Student: The target is a DUF5067 domain-containing protein from Streptococcus, possibly just one domain of it.

Its sequence is: MKKMLLGGVLFISATTLVACSKSSDEETTTTSIEIIKESSSSKEETSHNLSFDESYTFTEADMHVTGYESTGLKMTIQKPVIDENIDLKEGYPEEEYSKFEGKKALVVTTIVENTSSDYIDLGGWTVLDSEGKTLDYTFTNVSTQPVDGLTSGQKATIVDVYLLSDDNPVTVSYENATWK

The starting design, a 75-residue minibinder, is: GPPDPSDAKKEAYYLVIKFEIIHYARKLRGIPGSVVDEPLEEAAEMLQPAENPDKSFSEILEEIKERIREAREER

This is the structural model for those sequences.
């Protein structure tokens, strides 16, 4: 197509780059300088905060933060629900029953899609309760078979169940993204 | 028709072990499929009715998790 749009693109490369920041000029600077040096190296965007039901597609910038090859993975985590009809003990021997005392089944449904041209290996989600404690995964009759990864264009709906001790909200994280 | 109750119970125990172990390996990332599949096959044999199991369900789970952790550390 031949439409030339005039984009005024500007850059000034200018540059300036001033730098600046040697402004920690006190002796507290030793600690501040080290913190600032570490902070400078950690000023990259390191996390994404999403609401449940929102989709996020991981980028190459995320890979540089996490080290995981998840570029192009689109993930949607639905708002978790407590399902009181799930029998947590089903499938387990009686010696395991004590781990279910005081627990409710928290059902987490995640939709994943590989929008890239490469295979994407999937890790596990982390689910935290309102006190920041990691919830334990458990197998139930509604759990889907685990998905180790997705080939290009593949989409899956994954249902996992976690043990929750109260009715307070949870967060669900994967790599550097967190849903709440 | 439903399967024999004892066979259904064993299959349920195996499915629990399988899902727990695969989920565990996924959280660690980078675990080769062979590192997971071999212990799961052994667990299926331990759960056979004719097997006289020397280990509890939780011991089997923990041994498999330990083998996975060891394999990760060797990388």
């Amino acid at each position: 197509m031949k439409k030339m749009l005039l984009g005024g693109v500007l850059f000034i490369s200018a540059t300036t780059l001033v730098a600046c920041s040697k402004s920690s000029d006190e002796e507290t600077t030793t600690t501040s300088i080290e913190i600032i040096k570490e902070s400078s190296s950690s000023k990259e965007e390191t996390s994404h905060n999403l609401s449940f039901d929102e989709s996020y597609t991981f980028t190459e910038a995320d890979m540089h933060v996490t080290g995981y090859e998840s570029t192009g993975l689109k993930m949607t985590i639905q708002k978790p629900v407590i399902d009181e009809n799930i029998d947590l003990k089903e499938g387990y021997p009686e010696e395991e029953y004590s781990k279910f005392e005081g627990k409710k089944a928290l059902v987490v449904t995640t939709i994943v899609e590989n929008t890239s041209s490469d295979y994407i290996d999937l890790g596990g989600w982390t689910v935290l309760d309102s006190e920041g404690k990691t919830l334990d995964y458990t197998f139930t009759n509604v759990s889907t078979q685990p998905v180790d990864g997705l080939t290009s264009g593949q989409k899956a709906t994954i249902v996992d169940v976690y043990l929750l001790s109260d009715d307070n909200p949870v967060t669900v994280s994967y790599e550097n993204a967190t849903w709440k | 028709g439903p399967p024999d109750p004892s066979d259904a119970k064993k299959e349920a125990y195996y499915l629990v072990i399988k899902f727990e172990i695969i989920h565990y390996a996924r959280k660690l990332r980078g675990i080769p499929g062979s590192v997971v599949d071999e212990p799961l096959e052994e667990a299926a044999e331990m759960l056979q009715p004719a097997e006289n199991p020397d280990k509890s369900f939780s011991e089997i789970l923990e041994e498999i998790k330990e083998r996975i952790r060891e394999a990760r550390e060797e990388r």

Where is the site?

Tutor: Mostly on target loops, around Gly91 to Pro93, Asp121 to Trp125 and Tyr137 to Asp148, with helical Glu95, Glu96 and Lys99 alongside. The binder presents helix 1, the following loop and the start of helix 3. All structures and binding effects here are a prediction model's plausible guesses, not measurements. Each variant is compared with the incumbent, the best design so far.

Student: Is I22F+H23E likely to harm binding?

Tutor: Yes, likely harmful, so the starting design stays. Both helix 1 positions keep their target partners, Pro146 and Tyr137, but Glu23 lands near the target's Asp160, where like charges may repel. Binder Glu20 also loses its salt bridge to target Lys99.

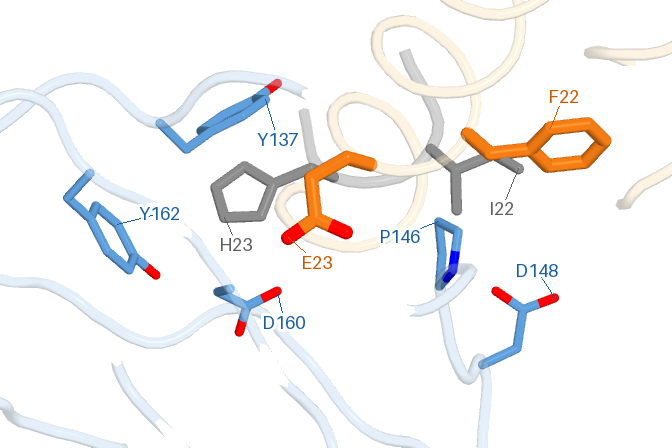
I22F+H23E near target Tyr137, Pro146 and Asp160, with old side chains gray, new ones orange and target residues blue. Dashes in these pictures mark polar contacts in a single prediction; some don't hold up in repeat predictions, and the text doesn't count them.

Student: What does V16I+D54S do to affinity?

Tutor: It is predicted to raise it, making this the incumbent. In helix 1, Ile16 meets the same target residues as valine: Gly91, Tyr92 and Phe139. Its extra carbon may fill that hydrophobic patch better, although the loop mutation at 54, with no steady contact, could contribute.

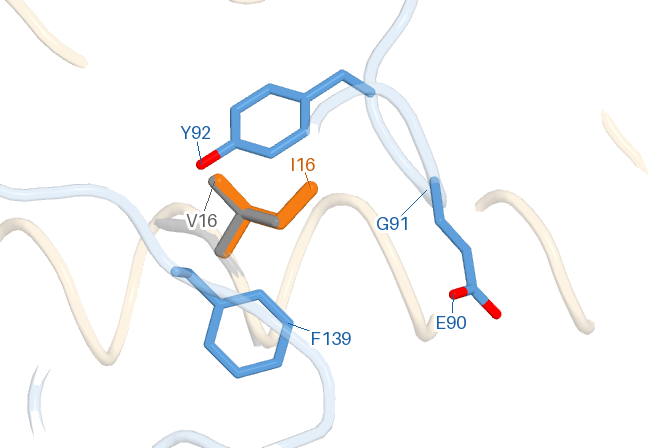
V16I beside target Gly91, Tyr92 and Phe139.

Student: Is K18Y+E51D+S58V likely to gain or lose affinity?

Tutor: Likely neither, so the incumbent stays. Binder Lys18 grazes target Gln145, whereas tyrosine rests on Pro146. In helix 3, Val58 trades serine's side-chain hydrogen bonds to target Glu95 and Glu96 for packing, keeping the backbone bond. Loop position 51 stays clear of the interface.

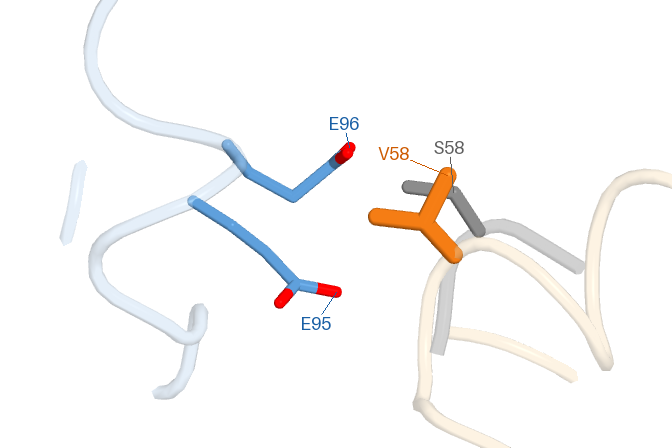
S58V beside target Glu95 and Glu96.

Student: Should F19H+S58V be considered a gain-of-binding variant?

Tutor: No, predicted binding is neutral, and it is set aside. In helix 1, His19 keeps phenylalanine's contacts with target Phe139 and Pro146 but loses Thr144 and Gln145. Val58 again swaps hydrogen bonds for packing. Histidine's flat aromatic ring may be an adequate substitute.

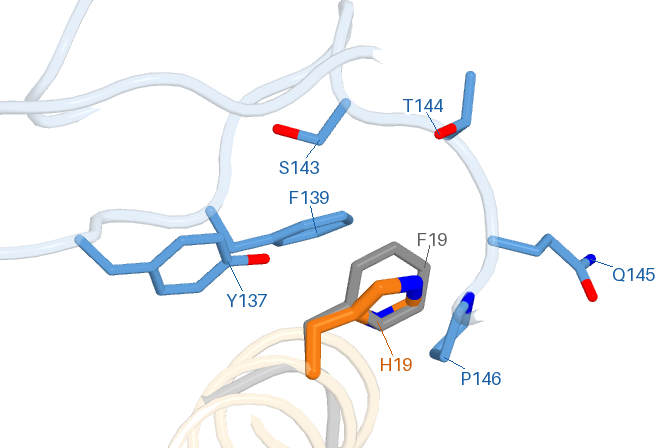
F19H among target Phe139, Thr144, Gln145 and Pro146.

Student: Is R26K+K27V+E73D likely to harm binding?

Tutor: No, likely beneficial, and it becomes the incumbent. At the end of helix 1, Arg26 hydrogen-bonds to the target's Gly123 backbone; lysine adds the backbones of Leu122 and Val147. Its compact ammonium group may suit those carbonyl oxygens. Val27 lies against target Gly124 as lysine does, and position 73 makes no steady contact. No mutation can take sole credit.

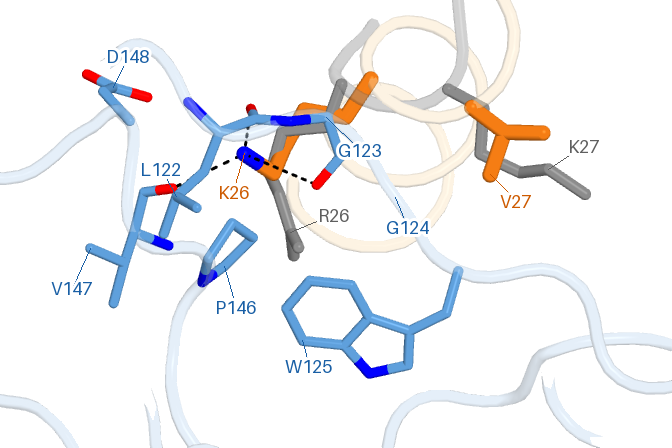
R26K+K27V near target Leu122, Gly123, Gly124 and Val147.

Student: What does I16N+R29I+S56K do to affinity?

Tutor: It lowers predicted affinity sharply and is dropped. No reliable bound arrangement emerges, so the new contacts are unknown. Polar asparagine may suit Ile16's hydrophobic patch poorly, and isoleucine cannot reproduce binder Arg29's salt bridges to target Asp121 and Glu175. Loop residue Ser56 only brushes target Glu95 in the incumbent.

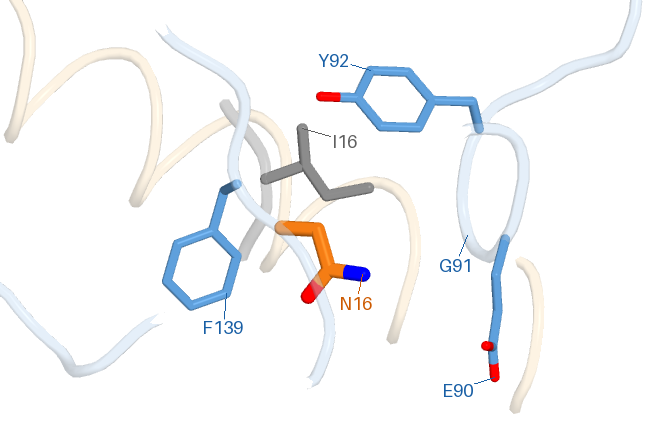
I16N laid onto the incumbent's pose, near target Gly91, Tyr92 and Phe139.

Student: Is F19M+E20P+F57W likely to gain or lose affinity?

Tutor: Likely to lose a great deal, so the incumbent stands, and the binder shifts position. Met19 loses target Gln145. Pro20 loses glutamate's hydrogen bond to target Tyr92 and may distort helix 1, since proline lacks a backbone NH. Bulkier Trp57 leaves target Tyr92 and Pro93, contacting Glu95 and Glu96.

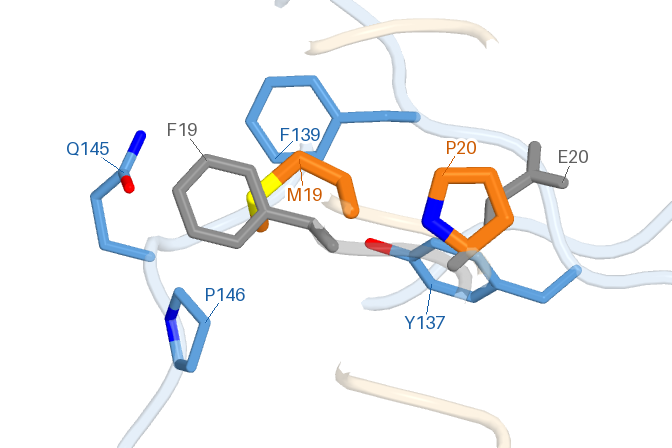
F19M+E20P near target Tyr137, Phe139 and Pro146, with the old binder laid onto the new pose.

Student: Should Y13K+R29D+F57Y be considered a gain-of-binding variant?

Tutor: No, it is predicted to lose heavily and is discarded, with no dependable placement on the target. In the incumbent, Tyr13 and Phe57 both cover target Tyr92 and Pro93; these mutations add charge or polarity there. Asp29 would face the acidic target pair Asp121 and Glu175, probably repelling them.

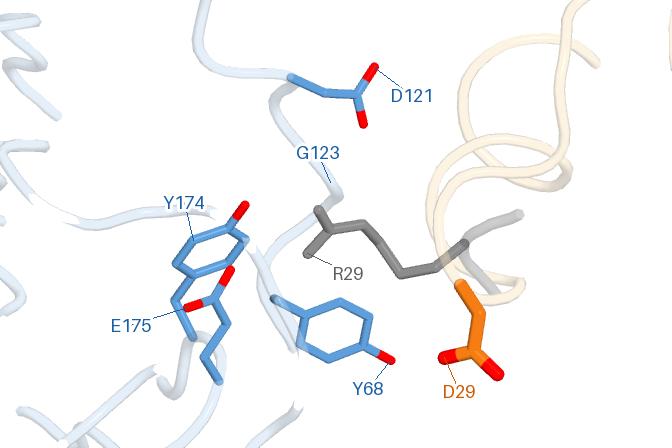
R29D laid onto the incumbent's pose, near target Asp121, Tyr174 and Glu175.

Student: Is F19L+H23V likely to harm binding?

Tutor: Yes, likely very harmful, so neither is kept. Leu19 retains target Phe139 and Pro146 but loses Gln145, while Val23 still meets target Tyr137. These small contact changes hardly explain so large a drop. Perhaps replacing two flat rings with branched side chains worsens the fit against the target's rings.

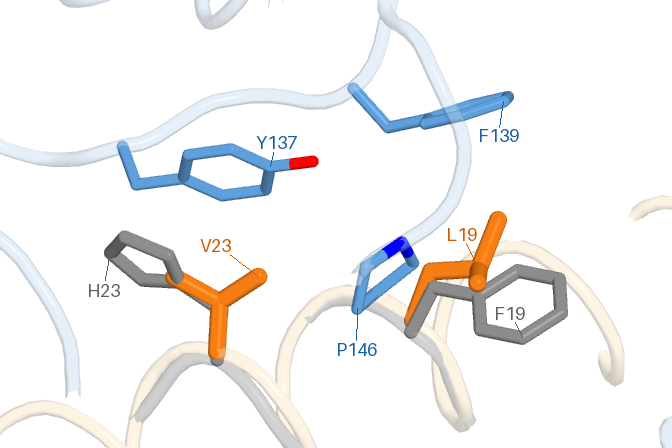
F19L+H23V near target Tyr137, Phe139 and Pro146, with the old binder laid onto the new pose.

Student: What does A12Q+F19D+R29M do to affinity?

Tutor: It greatly lowers the modelled affinity, and the incumbent stays. Gln12 reaches target Gly91, which alanine only skims. Asp19 hydrogen-bonds to target Tyr137 but gives up Gln145 and Pro146, putting charge beside hydrophobic Phe139. Met29 keeps none of arginine's contacts. Both losses plausibly matter.

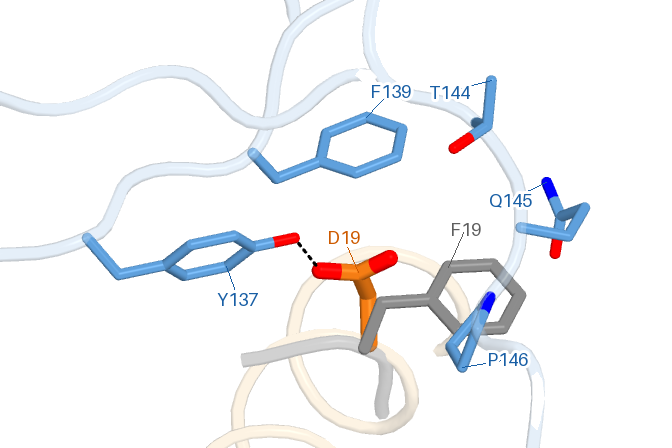
F19D among target Tyr137, Phe139, Gln145 and Pro146.

Student: Is E20K+K26R+S58T likely to gain or lose affinity?

Tutor: Affinity probably holds, which leaves the incumbent in place. Lys20 loses the hydrogen bond to target Tyr92. Arg26 gives up backbone partners Leu122 and Gly123 but forms a salt bridge with target Asp148. Thr58 keeps a hydroxyl, bonding to target Glu95 as well as Glu96. Gains and losses may cancel.

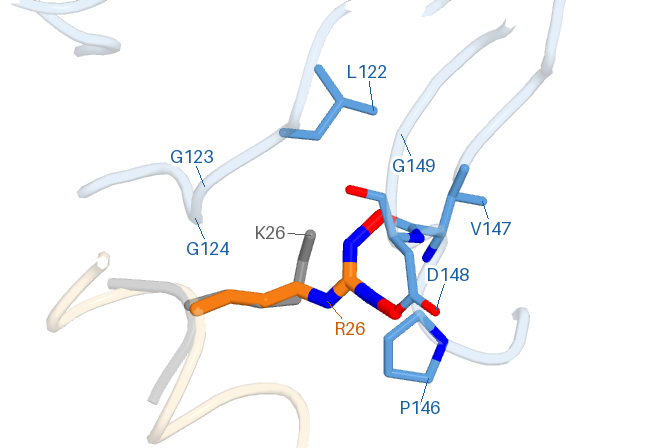
K26R among target Leu122, Gly123, Val147 and Asp148.

Student: Should G1S+E20H+S34E be considered a gain-of-binding variant?

Tutor: No, computed binding is neutral, so it is not carried forward. Like glutamate, His20 hydrogen-bonds to target Tyr92 and sits against Tyr137, suggesting that a negative charge is optional here. Binder positions 1 and 34 lie off the interface.

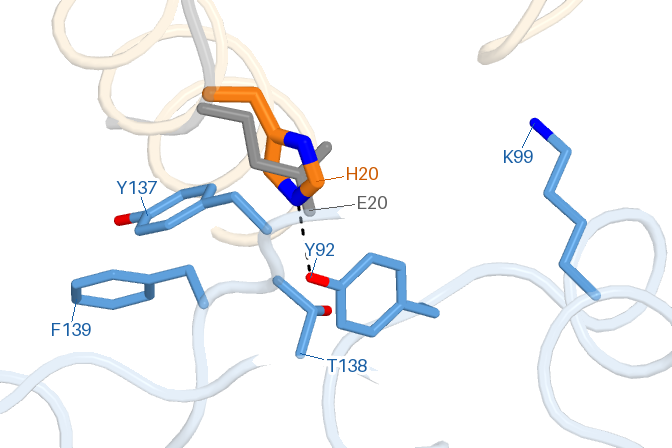
E20H beside target Tyr92 and Tyr137.

Student: Is F19V+H23E+F57M likely to harm binding?

Tutor: Yes, likely severely, and it is dropped. The prediction finds no trustworthy docking. Three binder rings vanish together: Phe19 from target Phe139 and Pro146, His23 from Tyr137, and Phe57 from Tyr92 and Pro93. Lost packing is a plausible cause, but the blame cannot be divided.

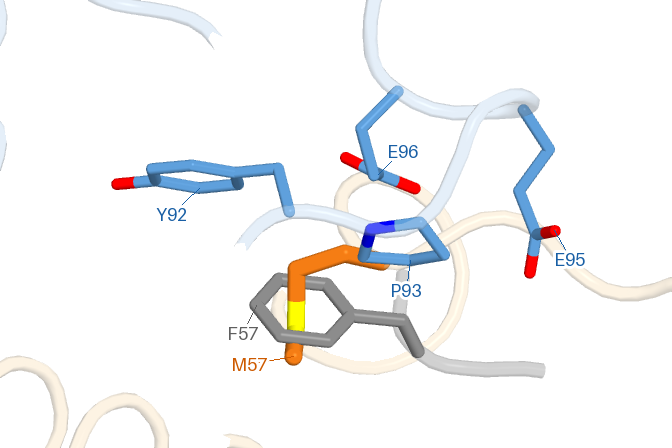
F57M laid onto the incumbent's pose, near target Tyr92, Pro93 and Glu96.

Student: What does P2A+R29S do to affinity?

Tutor: It is expected to lower it, so the incumbent remains. Short Ser29 only grazes target Tyr68, losing arginine's salt bridges to Asp121 and Glu175 and its hydrogen bond to Tyr174. Binder position 2 has no steady contact, making arginine's removal the likelier cause.

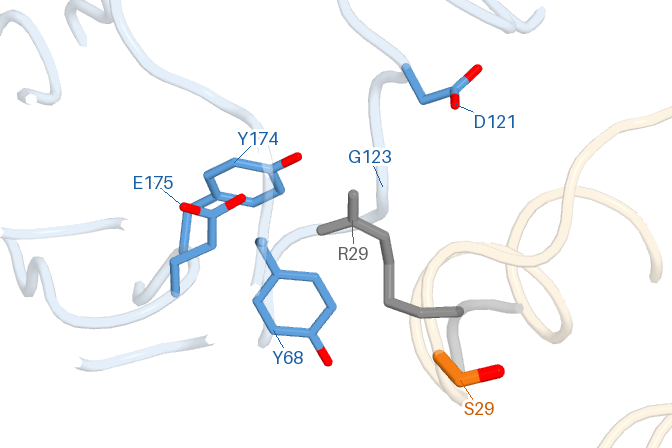
R29S near target Tyr68, Asp121, Tyr174 and Glu175.

Student: Is D7Q+A12T+P39L likely to gain or lose affinity?

Tutor: Likely to gain, and it becomes the incumbent. Thr12 settles against target Gly91, which alanine scarcely reaches and binder Tyr13 now leaves. Binder Ser56 gains a hydrogen bond to target Glu95. Positions 7 and 39 make no steady contact, though replacing proline may stabilize helix 2. Their separate effects are unresolved.

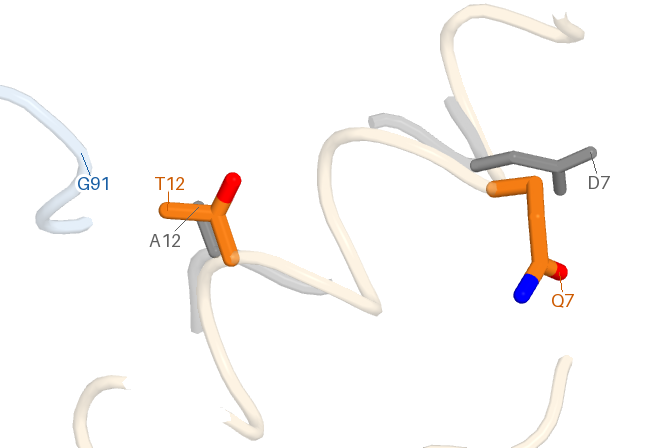
D7Q+A12T, with target Gly91.

Student: Should F19H+E20F+S58V be considered a gain-of-binding variant?

Tutor: No, it is predicted to lose binding and is set aside. His19 loses target Ser143 through Gln145, and Val58 loses its bonds to target Glu95 and Glu96. Phe20 packs against target Tyr137 and Thr138 but forfeits glutamate's bonds to Tyr92 and Lys99. F19H+S58V is neutral on an earlier incumbent, so suspicion falls on Phe20.

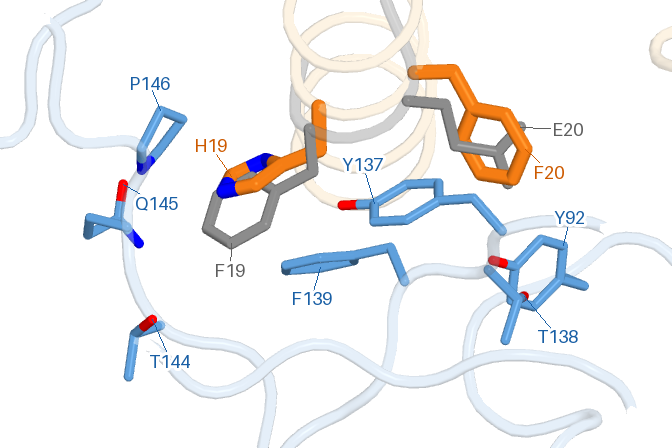
F19H+E20F near target Tyr92, Tyr137, Phe139 and Pro146.

Student: Is E20F+E62P likely to harm binding?

Tutor: Yes, likely very harmful, so the incumbent stays. Phe20 keeps target Tyr137 but again loses the polar bonds to Tyr92 and Lys99. Binder position 62 has no steady contact, yet proline there may disrupt helix 3, which carries Phe57 and Ser58.

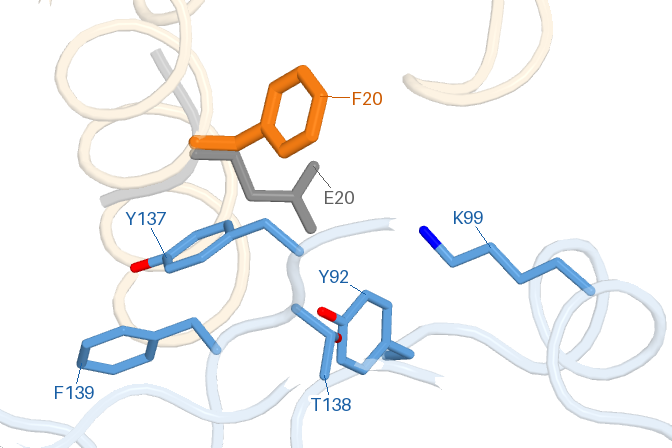
E20F among target Tyr92, Lys99 and Tyr137.

Student: Which design is best overall?

Tutor: The one combining V16I+D54S, R26K+K27V+E73D and D7Q+A12T+P39L. It is predicted to bind far better than the start, with a confidently modelled interface.

Its sequence is: GPPDPSQAKKETYYLIIKFEIIHYAKVLRGIPGSVVDELLEEAAEMLQPAENPSKSFSEILEEIKERIREARDER

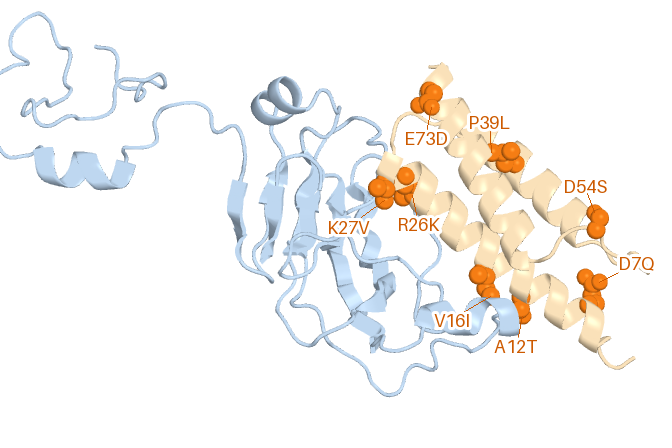
The final complex, with the target pale blue, the binder pale orange and side chains that differ from the start as orange spheres.

Student: What does this target want from a binder?

Tutor: The predictions favor hydrophobic packing flanked by polar anchors, though combined mutations make each preference an inference. Binder Ile16 covers target Gly91, Tyr92 and Phe139, with Thr12 alongside. Position 19 suits a flat ring against target Phe139 and Pro146, phenylalanine or possibly histidine. His23 rests on target Tyr137, while Tyr13 and Phe57 meet target Pro93.

Binder Arg29 pairs with target Asp121 and Glu175, and every variant replacing it fares worse. Position 26 suits lysine, or perhaps arginine, toward the target's backbone carbonyls. Position 20 favors a polar side chain near target Tyr92, while 58 accepts serine, threonine or valine.

The predictions discourage acids at binder positions 19, 23 and 29, nonaromatic residues at 19, phenylalanine at 20, and new prolines within the helices.